Client: The target is the bacterial flagellar secretion chaperone FliS: MVKTVYNYLENQVKNADPLDLVIMLYGKAIACLKISKNTIEAGLNTPEDVKKKAENLSKATEIIAYLQGSLNFEKGGEIAKNLNEVYQTLLNELLVANSRNDVQKIADSIEVLEKLKKTWEELKCQDQT

The starting antibody Fv is: VH: EVQLQQSGAELVKPGASVKLSCTASGFTFTDYYMHWVKQRPEQGLEWIGRIYPGDGATRYDPKFQGKATITADTSSNSAYLQVSSLTSEDTAVYYCARGQSLPFAMDYWGQGTSVTVSS VL: DIQMTQTTSSLSASLGDRVTISCRASQDLLVFLNWYQQKPDGTVKLLIYYVDKLHSGVPSRFSGSGSGTDYSLTISNLEQEDVATYFCQQSLGPPWTFGGGTKLEIK

In silico complex, binder last:
Amino acid sequence: MVKTVYNYLENQVKNADPLDLVIMLYGKAIACLKISKNTIEAGLNTPEDVKKKAENLSKATEIIAYLQGSLNFEKGGEIAKNLNEVYQTLLNELLVANSRNDVQKIADSIEVLEKLKKTWEELKCQDQT
Amino acid sequence: EVQLQQSGAELVKPGASVKLSCTASGFTFTDYYMHWVKQRPEQGLEWIGRIYPGDGATRYDPKFQGKATITADTSSNSAYLQVSSLTSEDTAVYYCARGQSLPFAMDYWGQGTSVTVSS
Amino acid sequence: DIQMTQTTSSLSASLGDRVTISCRASQDLLVFLNWYQQKPDGTVKLLIYYVDKLHSGVPSRFSGSGSGTDYSLTISNLEQEDVATYFCQQSLGPPWTFGGGTKLEIK
Repeated sequence: MVKTVYNYLENQVKNADPLDLVIMLYGKAIACLKISKNTIEAGLNTPEDVKKKAENLSKATEIIAYLQGSLNFEKGGEIAKNLNEVYQTLLNELLVANSRNDVQKIADSIEVLEKLKKTWEELKCQDQT
Repeated sequence: EVQLQQSGAELVKPGASVKLSCTASGFTFTDYYMHWVKQRPEQGLEWIGRIYPGDGATRYDPKFQGKATITADTSSNSAYLQVSSLTSEDTAVYYCARGQSLPFAMDYWGQGTSVTVSS
Repeated sequence: DIQMTQTTSSLSASLGDRVTISCRASQDLLVFLNWYQQKPDGTVKLLIYYVDKLHSGVPSRFSGSGSGTDYSLTISNLEQEDVATYFCQQSLGPPWTFGGGTKLEIK
């Protein structure tokens, strides 16, 4: 799982620091979720549509699981504990979304990821001043 | 369209128990969390806990563990709050509220049920 | 538990005013800060989630801002229907907790 995610991103990640990697992983997870959502909204008319939907949801959940596994509980304290529960909620929601083709659960997942991604981007800008 | 209808006001004696109901309509009851919130007179809001009717899983504020019991009946689309061993500190308005797993918010609230514990 | 503080318990303003209600958390909430409105009749509605996202049907004169431990709700162009008590609430970590509320009145 972790090796698979890393291999997909290898050509895109050169000399990235940890915060840059997190921001990029959020962006990739969001992109995959949008593809799955759009595929469901188009109707899932062929076996290839179902495969595309499932593969993109799987890629997104692998990225979220990697982010969850990368949390530093020693340095992160309560933030790390709470963020771990956020990631677990996302994984559970996406499991249900895949089984039910639930567009709203995918949309809700995209919303929190976009909001958190913006928070990480703001932290990066503050760190540079 | 989304409605949460709560049971009527209760006047109860100390030491008794009370069971409040919240009946949902306009949405799939098993797909949402049902939360309970307490408001004592002229005080703020306290989150008691929640239930996911789809699997019956609950979570409580530790302050209410053993005092409050949250249940749900999917056949009647109703959530319940039971408060035991009543004291004057339990005199409050009790709200039920609906929430999705995300965005971690209570997006629709019932009208509230007044409970008065009178010695 | 994460503690939420609204130091202003009551606030008086005129119609058309811009009003800002403050909320402070005992720790960084990331994005998990909500605002609720409780009308005098007891009716409670979600106004804002994720710090600054308006819930469906909420007038655009309501806005939220803040980050870290400091958050604000702003009402521009105050209207009579805005007479209510406003609560901030954190949903980052259970138990979910509320600020003490800020009662808004029209003078």

Consultant: All structures and effects of edits here are computed predictions, not measurements.

Client: Numbering sequentially along each chain, what does VL V51I in CDR-L2 do?

Consultant: It ranks far worse than the start. VL V51 has no steady contact with FliS, yet with isoleucine the antibody can no longer be placed confidently on the target. The extra methyl group may disturb the loop, but the contacts don't explain the loss.

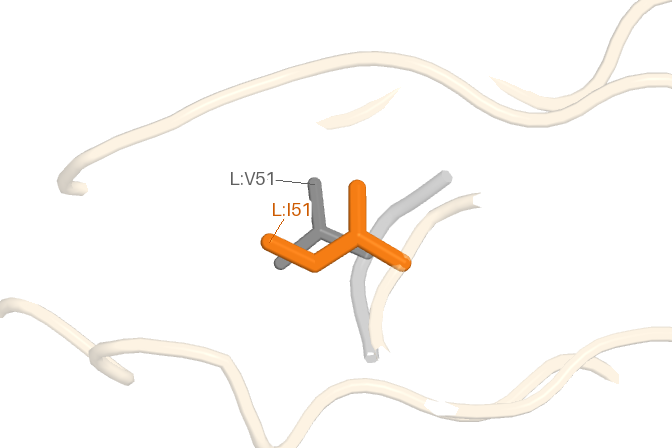
VL V51I has no target residue near enough to draw; close-ups show the old side chain in gray, the new one in orange and target residues in blue. Here and below, any dashes link polar atoms that lie close in one sampled model; a bond that most other predictions lack is treated as absent in the text.

Client: What about VH G99S in CDR-H3?

Consultant: This is a much poorer predicted binder. The glycine makes no lasting target contact either, and serine leaves the binding pose uncertain. Glycine fits tight spaces and unusual backbone angles, so the loop may depend on it for shape.

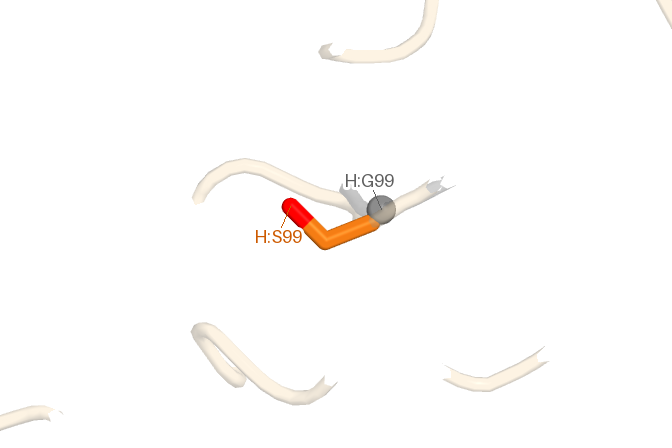
VH G99S, with no target residue close enough to show.

Client: And VL Y49F, in the framework?

Consultant: Predicted binding is essentially unchanged. The tyrosine lies against target E111 and hydrogen-bonds to it, whereas phenylalanine, lacking the hydroxyl, only grazes it. That bond appears dispensable, but nothing is gained, so tyrosine stays.

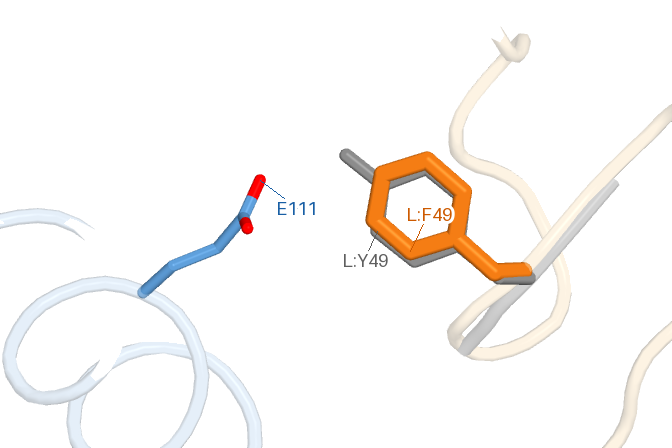
VL Y49F beside target E111.

Client: How does VL F32K in CDR-L1 fare?

Consultant: It is far inferior by the score. The phenylalanine rests on target V86 and V112, and with lysine no reliable pose emerges. Replacing a ring with a charge against these hydrophobic valines is probably costly.

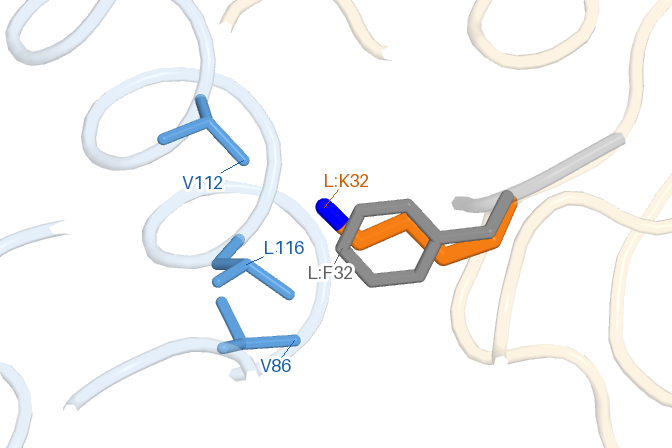
VL F32K laid onto the earlier design's pose, with target V86, V112 and L116.

Client: What happens with VH S101M in CDR-H3?

Consultant: Predicted binding is sharply reduced. Serine sits against target E93 and donates a hydrogen bond to it. Methionine is longer and cannot donate that bond. Either difference could matter, but the variant's placement is too uncertain to tell.

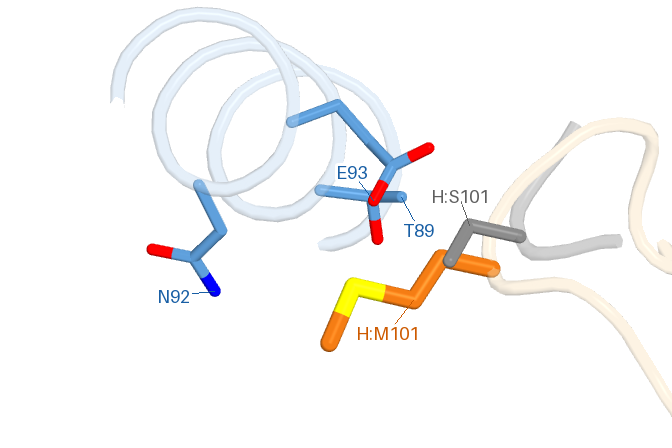
VH S101M near target T89, N92 and E93.

Client: And VL P94R in CDR-L3?

Consultant: It ranks much worse, so the starting sequence remains the working design. Proline just brushes target E85. Arginine might be expected to pair with that acid, but the complex has no confident arrangement, leaving no contacts to explain the drop.

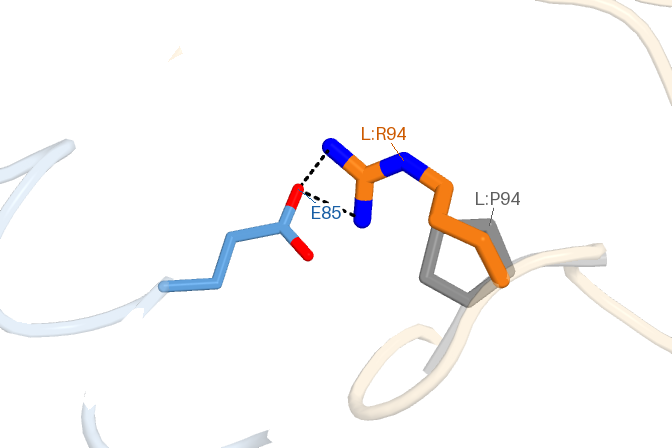
VL P94R near target E85.

Client: What about VL P94Y, at the same position?

Consultant: It is a better predicted binder and becomes the working design. Tyrosine, like proline, hardly reaches target E85. Elsewhere, VL F32 gains packing against target L116, while VH Q100 loses its hydrogen bond to target D108. The benefit may therefore be indirect, through a small shift in how the antibody sits.

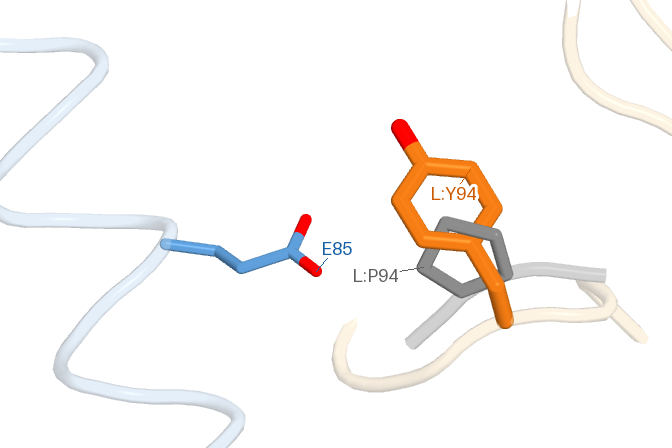
VL P94Y near target E85.

Client: What does VH Q100R in CDR-H3 do?

Consultant: This variant is predicted to bind far more tightly, and the edit is carried forward. In the working design, glutamine only skims target D108. Arginine lies against target Q104 and D108 and forms a salt bridge with the latter. Its length and positive charge seem well suited to reaching this acid.

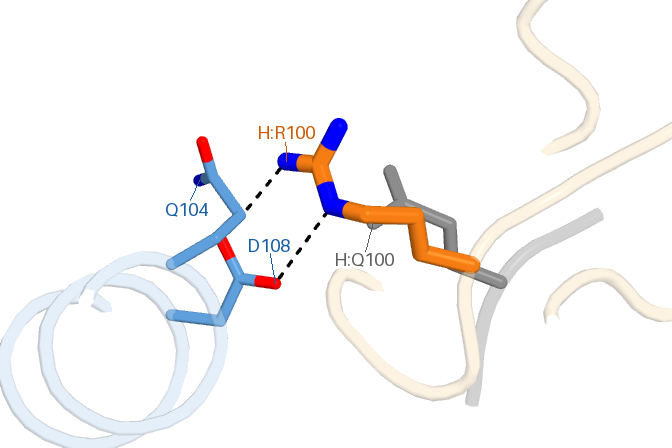
VH Q100R with target Q104 and D108.

Client: And VH F104Y, further along that loop?

Consultant: It ranks about the same, so phenylalanine stays. Both rings contact target T89, and tyrosine adds a hydrogen bond to it. The new bond may only repay the cost of taking polar groups away from water.

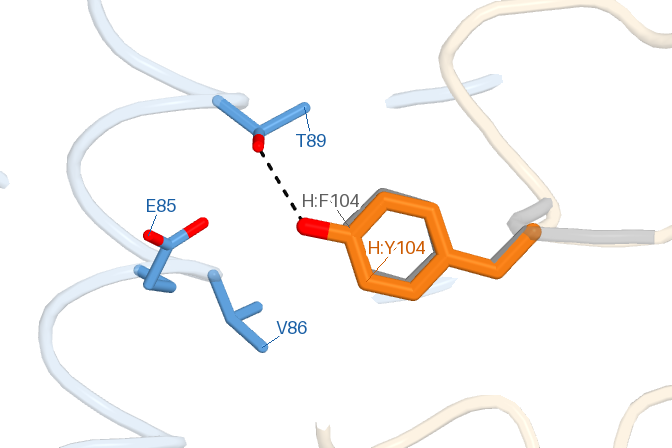
VH F104Y with target E85, V86 and T89.

Client: How does VH L102Y, also in CDR-H3, compare?

Consultant: It is predicted to bind much more weakly. Leucine nestles among target T89, L90, D108 and V112. Tyrosine keeps those neighbours, adds target E93 and S109, and hydrogen-bonds to S109. More contacts need not mean a better fit: the larger, more rigid side chain probably crowds a site that suits leucine, which stays.

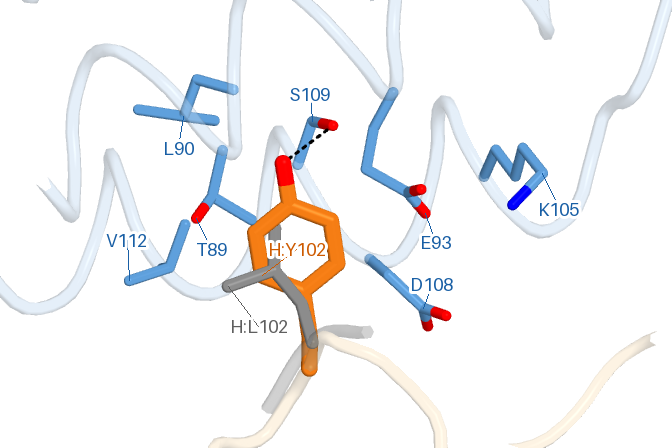
VH L102Y among target T89, L90, E93, K105, D108, S109 and V112.

Client: What about VL L92F in CDR-L3?

Consultant: Predicted binding is improved, and the edit joins the working design. Leucine contacts only target N82, whereas phenylalanine also reaches I79, L83 and V86. The broad ring likely helps by covering hydrophobic helix surface that leucine leaves unused.

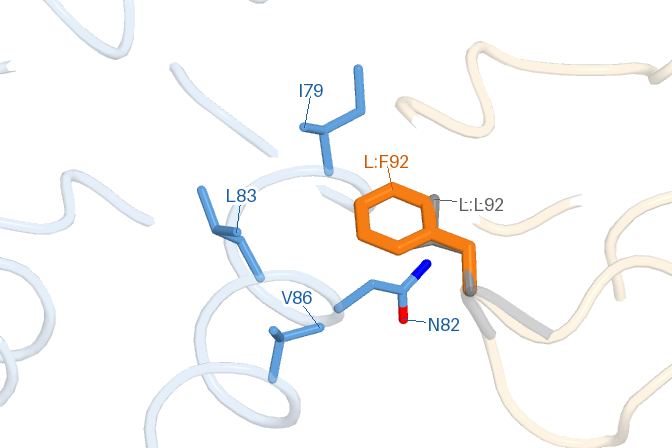
VL L92F with target I79, N82, L83 and V86.

Client: Back in CDR-H3, what does VH F104M do?

Consultant: It is about level by the score and isn't adopted. Phenylalanine here touches target V86 and T89, while methionine holds no steady contact. Together with the tyrosine variant, this suggests that the ring's packing contributes little.

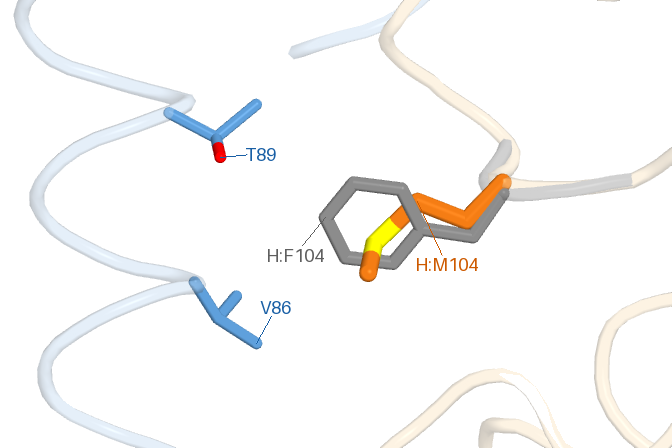
VH F104M near target V86 and T89.

Client: And VH Y52K in CDR-H2?

Consultant: Predicted binding is roughly unchanged. Neither side chain engages FliS consistently, which probably explains why so different a residue is tolerated. The working design keeps tyrosine.

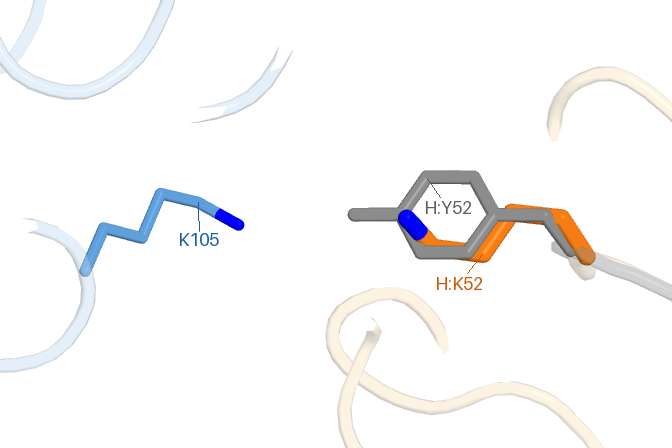
VH Y52K near target K105.

Client: How does VL Y94R in CDR-L3 fare?

Consultant: It ranks about equal, so tyrosine stays. Where tyrosine only grazes target E85, arginine forms a salt bridge, but VH R59 loses its own bridge to that acid. One partner apparently replaces another.

The same arginine ranks far worse in the starting design, so its effect depends on context. VH Q100R and VL L92F, now both present, may steady the complex enough to tolerate it.

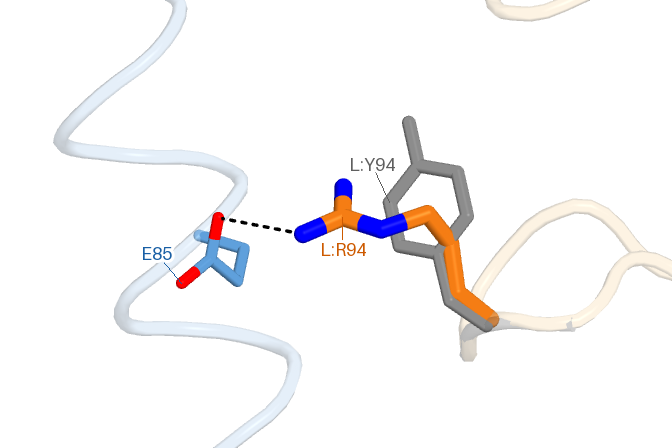
VL Y94R beside target E85.

Client: What about VH S101Y in CDR-H3?

Consultant: It is a poorer predicted binder. Serine rests against target E93. Tyrosine keeps that contact and adds packing and a hydrogen bond with target T89. However, VH D31 loses its salt bridge to target R100, VH L102 loses target L90, and VH F104 loses target V86. Since methionine also ranks worse here, the likely problem is bulk displacing the surrounding interface.

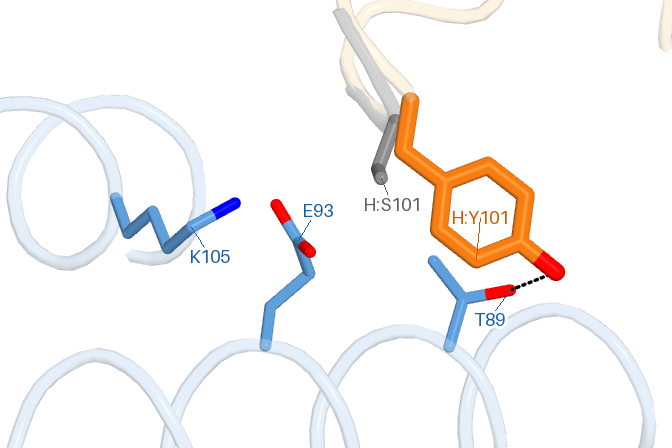
VH S101Y with target T89, E93 and K105.

Client: Which design is best overall?

Consultant: The one combining VH Q100R with VL L92F/P94Y. It ranks far better than the start, and its predicted interface is confident. Its sequence is: VH: EVQLQQSGAELVKPGASVKLSCTASGFTFTDYYMHWVKQRPEQGLEWIGRIYPGDGATRYDPKFQGKATITADTSSNSAYLQVSSLTSEDTAVYYCARGRSLPFAMDYWGQGTSVTVSS VL: DIQMTQTTSSLSASLGDRVTISCRASQDLLVFLNWYQQKPDGTVKLLIYYVDKLHSGVPSRFSGSGSGTDYSLTISNLEQEDVATYFCQQSFGYPWTFGGGTKLEIK

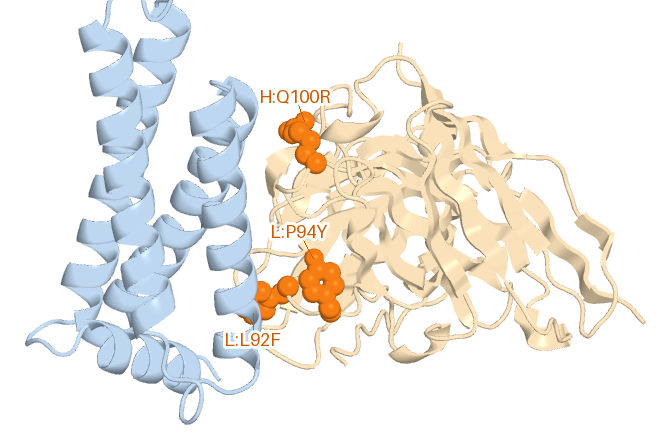
The whole final complex, with the target pale blue, the binder pale orange and the side chains changed from the start as orange spheres.

Client: So what does this target want from a binder?

Consultant: The predictions favor well-fitted hydrophobic side chains on its helices: leucine at VH 102 against target L90 and V112, phenylalanine at VL 32 against V86, V112 and L116, and phenylalanine at VL 92 against I79, L83 and V86. VL L30, V31 and Y50 extend the packing across target E111 to W120, though no variant tests them.

Around that core, they favor complementary charges, most clearly arginine at VH 100 facing target D108. The modelled interface also pairs VH D31 with target R100, VH R59 with target E85, VL D52 with target K115, and VL K53 with target E111. Tyrosine is preferred to proline at VL 94, while VL 49, VH 52 and VH 104 tolerate the edits tried.

They argue against enlarging VH G99, VH S101 or VL V51, putting tyrosine at VH 102, or placing lysine at VL 32. An added hydrogen bond or salt bridge is not enough by itself to improve predicted binding, especially when it displaces existing contacts.